# Side-chain swaps in a nanobody against a PqqD family protein

The target was a PqqD family protein from Pseudomonadota.

Target sequence: MNLTDRVAIPAQVMARQVGKETVILDLASGTYFGLDPVGARIWILLSEGKTVGEICRTMLDEYEVEPAPLEKDVLSLLQTLERQGLVKIEAA

Starting nanobody, numbered sequentially rather than by an antibody scheme: EVQLVESGGGLVQPGRSLTLSCAASGFIEYIVLMGWYRQAPGKQRELVAAIILIESGYADSVKGRFTISRDNAKNSIYLQMNSLRPEDTALYYCAAVKHHRKKDYWGQGTQVTVSS

Predicted complex (target, then binder):
């Protein structure tokens, strides 16, 4: 996964903001996945078509955290979502 | 805890209709997703329809034939099943998800059998 990669959401994936969190349902597999407020913000950014690097930069601007731990958490979440089939990682 | 009770299953002929009901009781606050799943003998359980907040989604195999709806006053969801086919034969489960507890709740299921 490279910082220039983009993230696509498959058409059968249904997601909605509930409070500060996100509820995701894959209508093909029936898989449910919940995102806490930090994950929900990442989901919004990837839905806007940002690259992985742009997501990380935006999150660093919005949160008082160290770059390395934040970048690790963003990449870990994206890898988890890809493994669940909820996103597709696309090379630029 | 949340209890889910399904009803409305039965034996019907192909092309006919059924309405399934699921009543939720107990500590139902913060339920964010309710839906219907089904499991035929020898197959894995599959999603049929679900509601997240006010938005409904459907599996491809039932689009245009099934409609999910919610009655918040009765804490219930319904599945209107039209143009039933033999491949719709399954045990139909109601499911609910609470966001804060990350816990799934399931009913015991109601059998739908579509046969000539």
């Amino acid at each position: 996964m490279n910082l220039t990669d983009r993230v696509a959401i498959p058409a059968q994936v249904m997601a909605r903001q509930v409070g500060k969190e996100t509820v995701i349902l894959d209508l093909a597999s029936g898989t449910y996945f919940g995102l806490d407020p930090v994950g929900a913000r990442i989901w919004i950014l990837l839905s806007e078509g940002k690259t992985v690097g742009e997501i990380c930069r935006t999150m660093l601007d919005e949160y008082e955290v160290e770059p390395a731990p934040l970048e690790k958490d963003v990449l870990s979440l994206l890898q988890t979502l890809e493994r669940q089939g909820l996103v597709k990682i696309e090379a630029a | 805890e949340v209890q889910l009770v399904e009803s409305g299953g039965g034996l019907v002929q192909p092309g006919r209709s059924l309405t399934l009901s699921c009543a939720a009781s107990g500590f139902i606050e913060y339920i964010v997703l309710m839906g219907w799943y089904r499991q035929a003998p020898g197959k894995q359980r599959e999603l049929v329809a679900a509601i997240i907040l006010i938005e409904s989604g459907y599996a491809d195999s039932v689009k245009g034939r099934f409609t999910i709806s919610r009655d918040n006053a009765k804490n219930s969801i319904y599945l209107q099943m039209n143009s039933l086919r033999p491949e719709d034969t399954a045990l139909y489960y109601c499911a609910a998800v609470k966001h804060h507890r990350k816990k799934d709740y399931w009913g015991q299921g109601t059998q739908v059998t579509v046969s000539s």

All structures and outcomes here were predicted by computer, and none was checked at the bench.

## V32N/I54D

The binder's Val32, in CDR1, rested against target Val18 and Val23, while Ile54, in CDR2, had no consistent partner. The pair of swaps was predicted to tighten binding, and this candidate became the parent for further swaps.

Asn32 kept both valine contacts, and Asp54 formed a salt bridge with target Arg16. That charge pair was a plausible source of the gain, although the swaps were not tried separately.

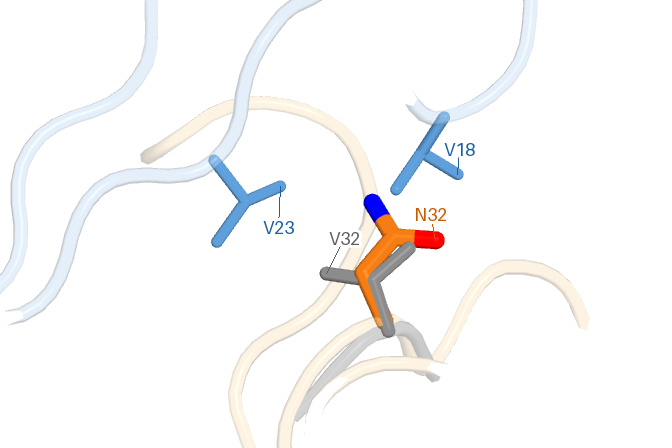
V32N beside target Val18 and Val23, with the old side chain gray, the new one orange and target residues blue. Dashes in these pictures mark polar contacts in a single prediction; the discussion ignores those that don't recur across predictions.

## A50V/I52F

In CDR2, Ala50 grazed target Leu25, and Ile52 sat against target Met14, Arg16 and Val23. Predicted binding went down, so the parent stayed.

Val50 packed against target Leu25, and Phe52 additionally reached target Ala15, Ile24, Leu25 and Tyr32. Binder Asn32 gained a hydrogen bond to target Tyr32, but framework Tyr37 lost its bond to the backbone of target Gly30. The added bulk may have shifted the binder, touching more surface with a poorer fit.

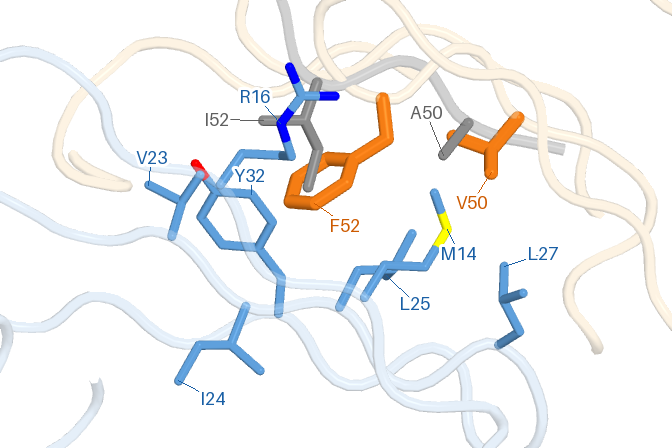
A50V/I52F among target residues including Met14, Arg16, Val23, Leu25 and Tyr32.

## V97L/D104Q

The CDR3 residues Val97 and Asp104 both lay against target Tyr32, and Asp104 also hydrogen-bonded to it. Following the swaps, modelled binding was essentially unaltered, and neither was kept.

Leu97 and Gln104 still touched the tyrosine, but the hydrogen bond was gone. Either that bond was worth little or the leucine made up for it.

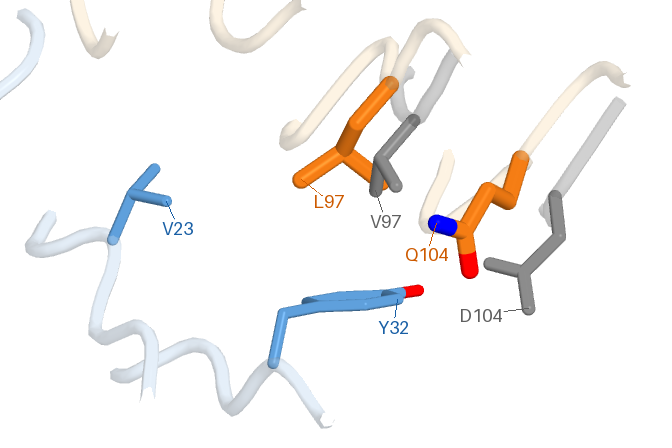
V97L/D104Q with target Val23 and Tyr32.

## E55Q/G57R

The binder's Glu55 contacted target Met14 and made a salt bridge with target Arg16, while Gly57 only brushed target Met14 and Leu27. With these swaps in place, the binder was expected to bind far more loosely than the parent.

No reliable binding pose emerged, so there were no new contacts to interpret. An arginine in place of glycine may have crowded the interface or strained the CDR2 backbone, but its effect could not be separated from that of Gln55.

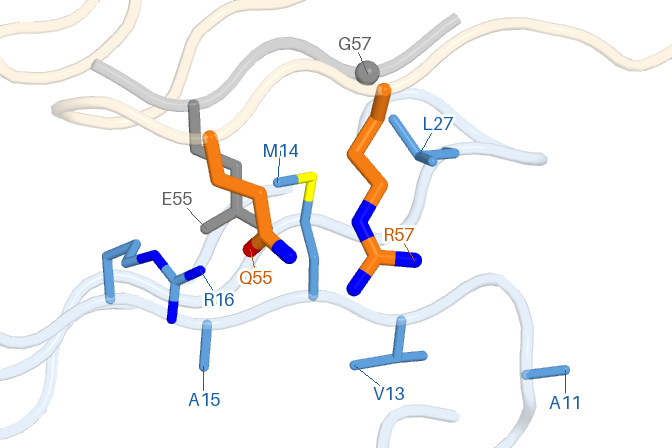
E55Q/G57R near target residues including Met14, Arg16 and Leu27.

## I52D/L53Y

Binder Ile52 covered target Met14, Arg16 and Val23, and its neighbor Leu53 leaned on target Arg16 and Val18. The combination was computed to be a strongly affinity-reducing change and was dropped.

The candidate could not be placed on the target with confidence. Burying a carboxylate against methionine and valine is usually costly, and the larger ring at position 53 may have added to the problem.

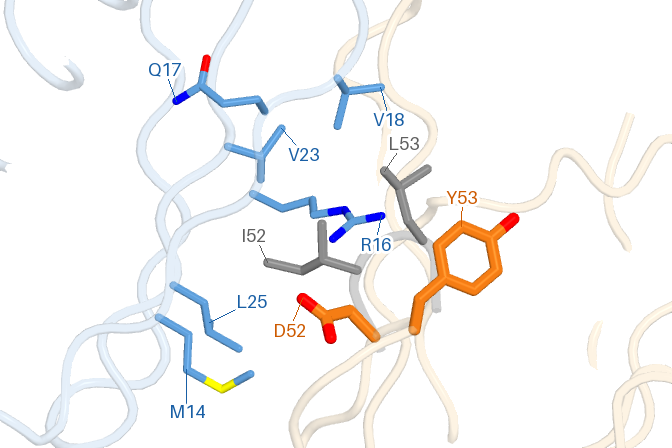
I52D/L53Y with target Met14, Arg16, Val18 and Val23 among the residues drawn.

## Y58W/R101D

Binder Tyr58 made only glancing contact with target Leu27, and Arg101 in CDR3 had no lasting contact. The prediction was that this candidate bound less tightly, so the parent was retained.

Trp58 remained marginal, and Asp101 found no partner either. The contacts did not explain the loss.

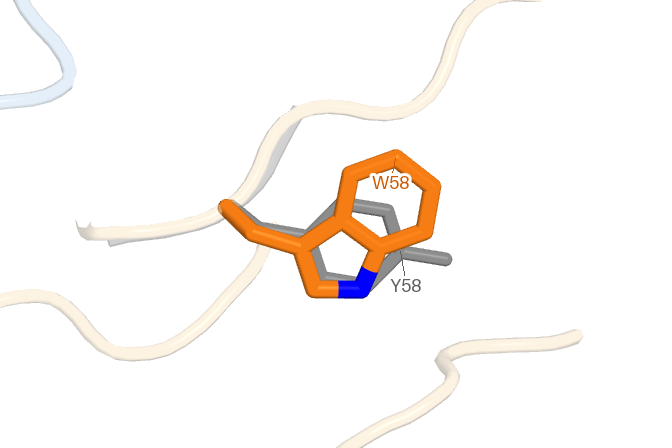
Y58W, with no target residue near enough to be drawn.

## I52W

This candidate changed only the binder's Ile52, which lay against target Met14, Arg16 and Val23. Computed binding fell sharply, and the swap was discarded.

There was no trustworthy pose for the tryptophan variant. Hydrophobicity alone was evidently not enough here, and the indole was probably too large for the space that isoleucine filled.

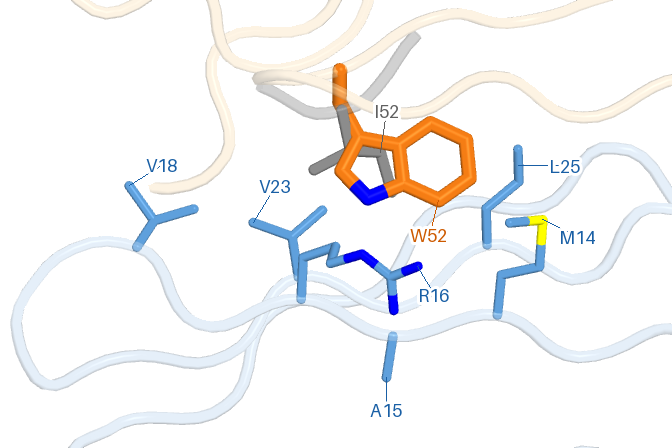
I52W amid target residues including Met14, Arg16, Val23 and Leu25.

## K102D

Lys102, in CDR3, had no stable contact with the target. After the charge reversal, predicted binding was about the same, and the parent kept its lysine.

Asp102 did not engage the target either, which suggested that charge mattered little at this position.

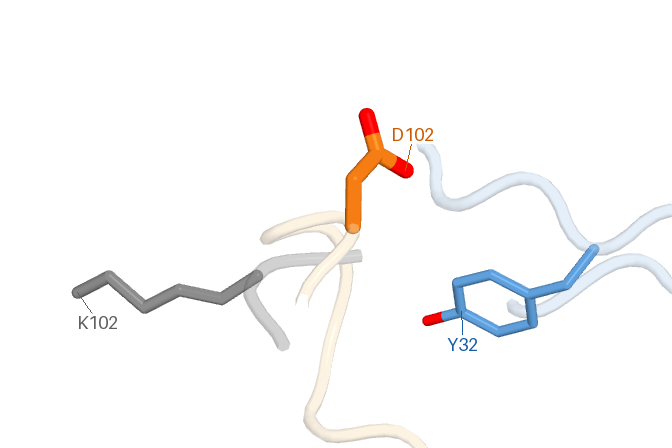
K102D with target Tyr32.

## I52Y/L53D

Together, binder Ile52 and Leu53 spanned target Met14, Arg16, Val18 and Val23. Once both were swapped, the binder was modelled as holding the target much more loosely, and the parent stood.

The pose was uncertain. Tyrosine may have been too bulky at position 52, while aspartate at 53, despite the nearby target arginine, would have offered little nonpolar surface to target Val18.

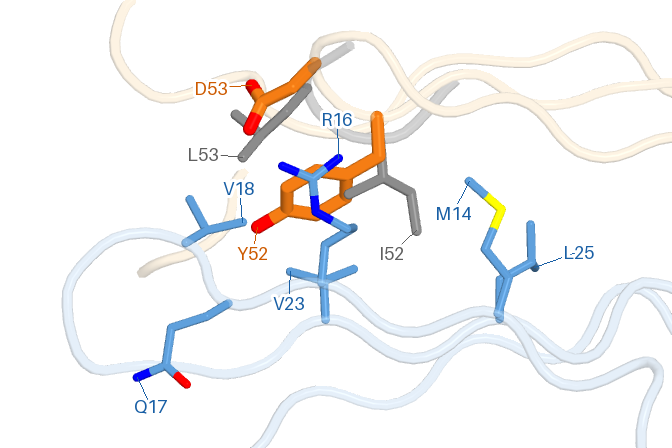
I52Y/L53D laid onto the parent's pose, near target Met14, Arg16, Val18 and Val23.

## L53W

In the parent, Leu53 bridged target Arg16 and Val18. Tryptophan there was predicted to reduce affinity greatly and was not carried forward.

Trp53 held on to target Val18 but not Arg16, and binder Glu55 also stopped packing against that arginine. The large ring seemed to disturb how CDR2 fitted around it.

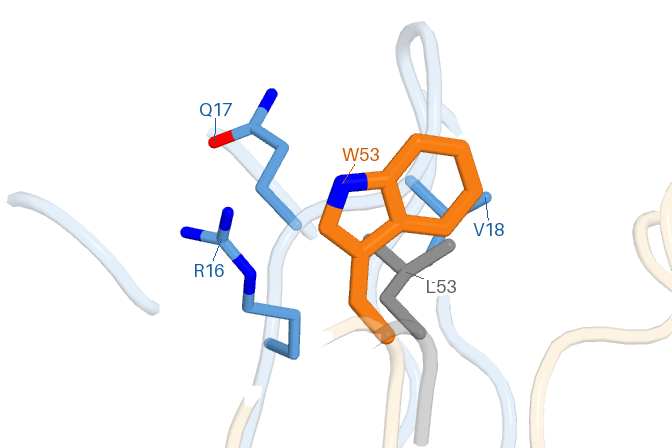
L53W beside target Arg16, Gln17 and Val18.

## I52Y/H100M

Binder Ile52 nestled among target Met14, Arg16 and Val23, whereas His100 in CDR3 just skimmed target Glu21. The swaps were expected to leave binding far weaker, and both were set aside.

No dependable complex was obtained. Given the other aromatic swaps at position 52, tyrosine was the natural suspect, though a contribution from Met100 could not be excluded.

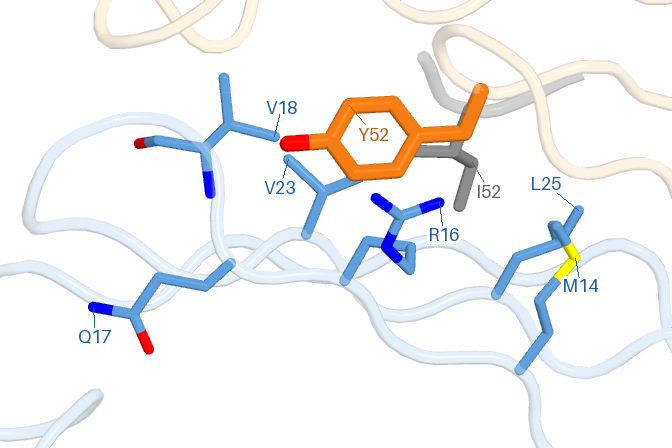
I52Y superimposed on the parent's pose, near target Met14, Arg16, Val23 and Leu25.

## L33V/S56T

Leu33, in CDR1, packed against target Leu25, and binder Ser56 lightly touched target Met14. Modelled binding went down, leaving the parent in place.

Val33 contacted target Tyr32 instead of Leu25, while Thr56 stayed peripheral. Valine may have been too short to preserve the leucine-to-leucine contact, although it was not tried alone.

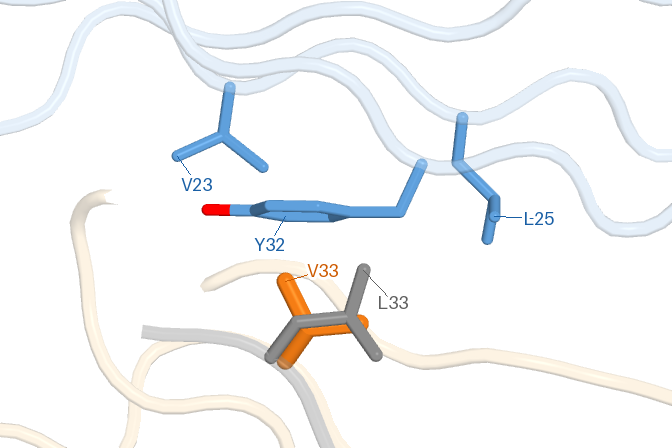
L33V with target Val23, Leu25 and Tyr32.

## I52V/G57K

The binder's Ile52 contacted target Met14, Arg16 and Val23, and Gly57 sat at the fringe of target Met14 and Leu27. Following these swaps, computed binding was greatly reduced, and the candidate was dropped.

Its placement was too uncertain to assign contacts. Both candidates with a long, positive side chain at position 57 had now behaved this way, suggesting poor tolerance there, but shortening Ile52 could also have cost packing.

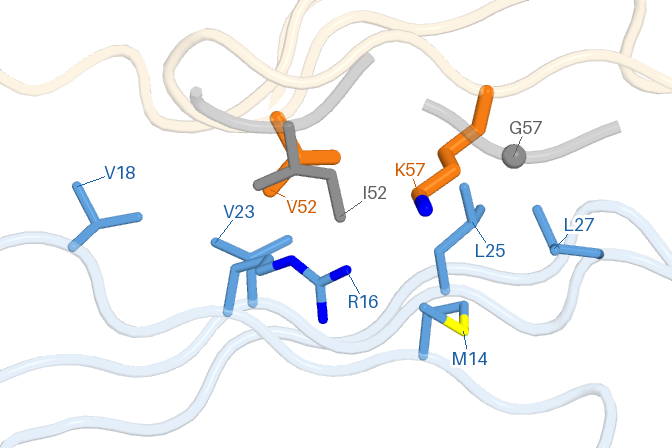
I52V/G57K near target residues including Met14, Arg16, Val23 and Leu27.

## H99V

In the parent, His99 of CDR3 rested on target Glu21. With valine in its place, the binder was predicted to bind far more tightly, and this candidate became the parent.

Val99 packed against target Val23, Tyr32 and Phe33. Next door, binder His100 gained hydrogen bonds to the backbone of target Thr22 and Leu35. Binder Leu33 also picked up target Tyr32, while framework Tyr37 lost its bond to target Gly30. A compact nonpolar side chain apparently suited this hydrophobic patch and let the loop settle where its neighbor could reach the target's backbone.

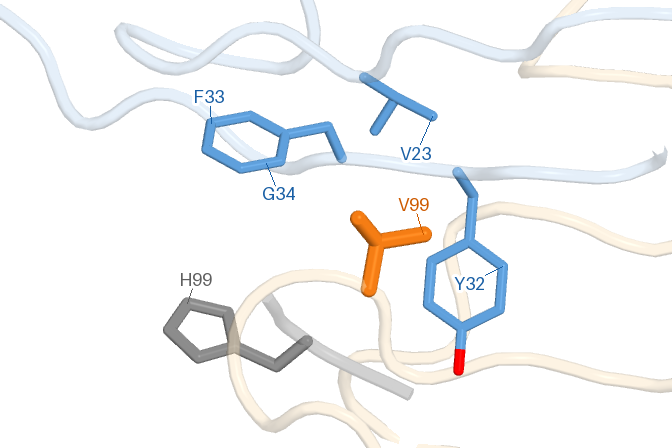
H99V with the old binder laid onto the new pose, beside target Val23, Tyr32, Phe33 and Gly34.

## N32V

Binder Asn32 now touched target Val23, and this swap restored the starting valine. It was an affinity-reducing change in the prediction, so asparagine stayed.

Val32 contacted target Val18 instead, and binder His100 lost its bonds to the backbone of target Thr22 and Leu35. In this parent, at least, Asn32 appeared to help indirectly by supporting the position of CDR3.

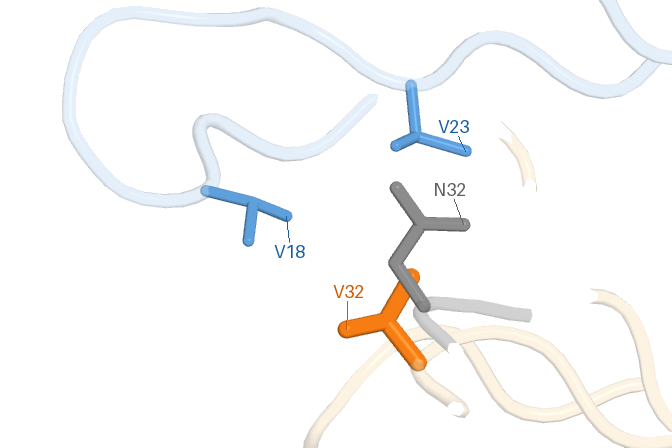
N32V with target Val18 and Val23.

## E55L/V97I

Binder Glu55 lay against target Met14 and Arg16, and binder Val97 against target Tyr32. The swaps were predicted to leave the binder gripping more tightly, and both passed into the new parent.

Leu55 and Ile97 kept the same partners. Leucine may have better matched the methionine and the aliphatic stem of the arginine, and isoleucine may have covered more of the tyrosine ring. Neither swap could be credited alone.

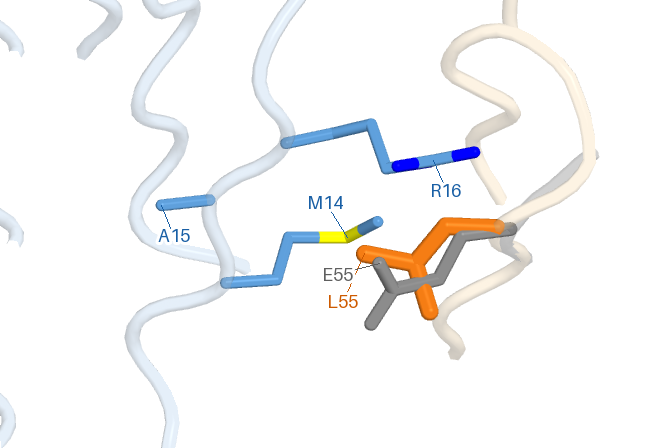
E55L beside target Met14, Ala15 and Arg16.

## D54L/L55M

The parent's Asp54 formed the salt bridge to target Arg16, while Leu55 touched that arginine and target Met14. Expected binding went down, and the parent was kept.

Met55 retained both contacts, but Leu54 had no steady partner. Losing the salt bridge was the simplest explanation, though the more flexible methionine might have contributed.

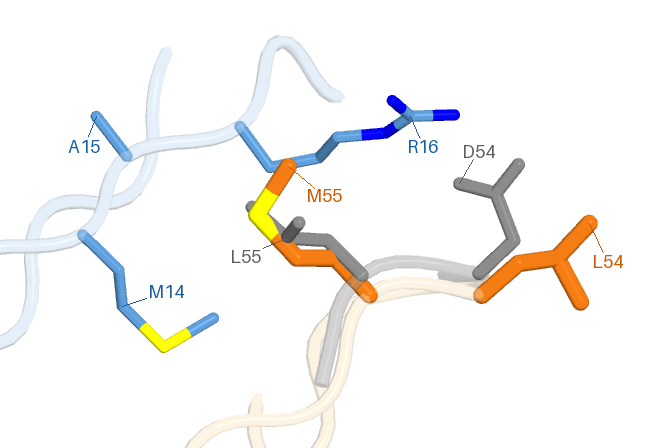
D54L/L55M with target Met14, Ala15 and Arg16.

## S56M/V99N

Binder Ser56 scarcely reached target Met14, whereas Val99 sat against target Val23, Tyr32 and Phe33. After the swaps, predicted binding was much reduced, and neither was adopted.

Met56 stayed at the margin. Asn99 kept target Val23 and hydrogen-bonded to target Glu21, but left both aromatic rings. Binder Leu33, Leu55 and His100 lost their packing against target Tyr32, Arg16 and Glu21, respectively. Binder Asn32 regained target Val18, and Tyr37 its bond to target Gly30. The added hydrogen bonds probably could not repay the lost packing.

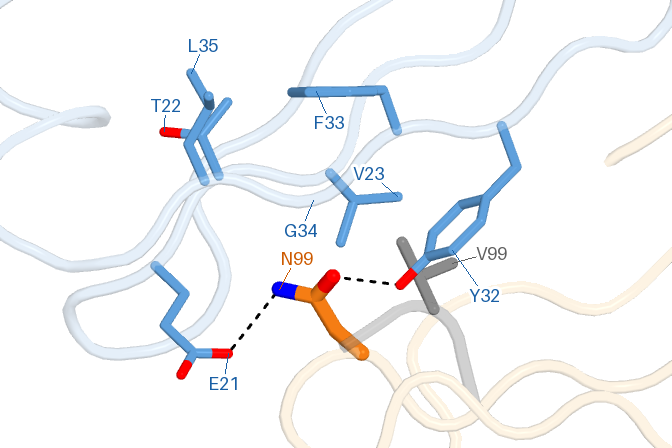
V99N among target residues including Glu21, Val23, Tyr32 and Phe33.

## V99I

This swap added a single carbon to binder Val99, which contacted target Val23, Tyr32 and Phe33. With isoleucine, the binder was computed to bind far more loosely, so valine remained.

Ile99 kept target Val23 and Tyr32 but lost Phe33. Binder His100 traded its bonds to the target's backbone for one to target Glu21, and binder Asp104 gained one to target Tyr32. The site seemed so snug that even this small addition displaced the loop.

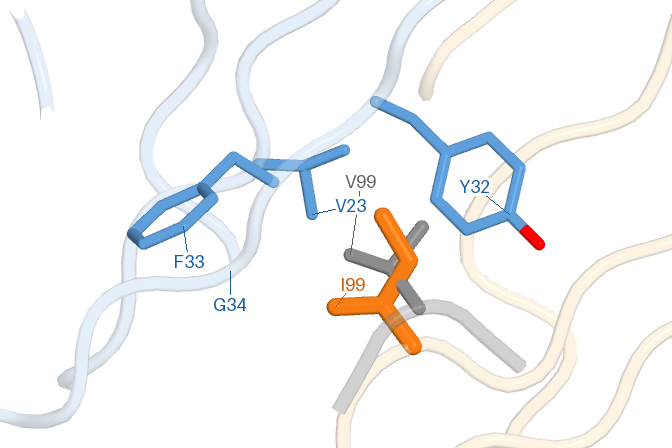
V99I with target Val23, Tyr32, Phe33 and Gly34.

## V32N/I54D/E55L/V97I/H99V

The best design carried these five swaps. It was predicted to bind far better than the starting nanobody, and its interface was modelled with confidence.

Final sequence: EVQLVESGGGLVQPGRSLTLSCAASGFIEYINLMGWYRQAPGKQRELVAAIILDLSGYADSVKGRFTISRDNAKNSIYLQMNSLRPEDTALYYCAAIKVHRKKDYWGQGTQVTVSS

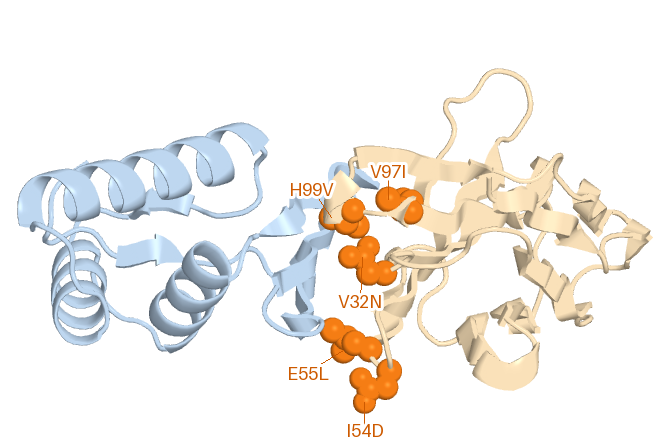
The whole final complex, with the target pale blue, the binder pale orange and side chains that differ from the start as orange spheres.

## What the predictions favored against this target

In CDR3, the predictions favored valine at position 99, against target Val23, Tyr32 and Phe33, with His100 bonding to the backbone of target Thr22 and Leu35. A branched aliphatic residue at 97 covered target Tyr32. In CDR1, asparagine was preferred to valine at 32, and Leu33 joined framework Leu47 on target Leu25.

In CDR2, they favored medium-sized aliphatic side chains, namely Ile52, Leu53 and Leu55, over target Met14, Arg16, Val18 and Val23. An acidic residue at 54 paired with the charge of target Arg16.

The clearest things to avoid were tryptophan at binder position 52 or 53 and even slightly more bulk than valine at 99. Paired swaps also argued, less directly, against other replacements of Ile52, a shorter residue at 33, long positive side chains at 57 and asparagine at 99. Overall, predicted affinity seemed to depend more on side chains of the right size and shape than on adding contacts.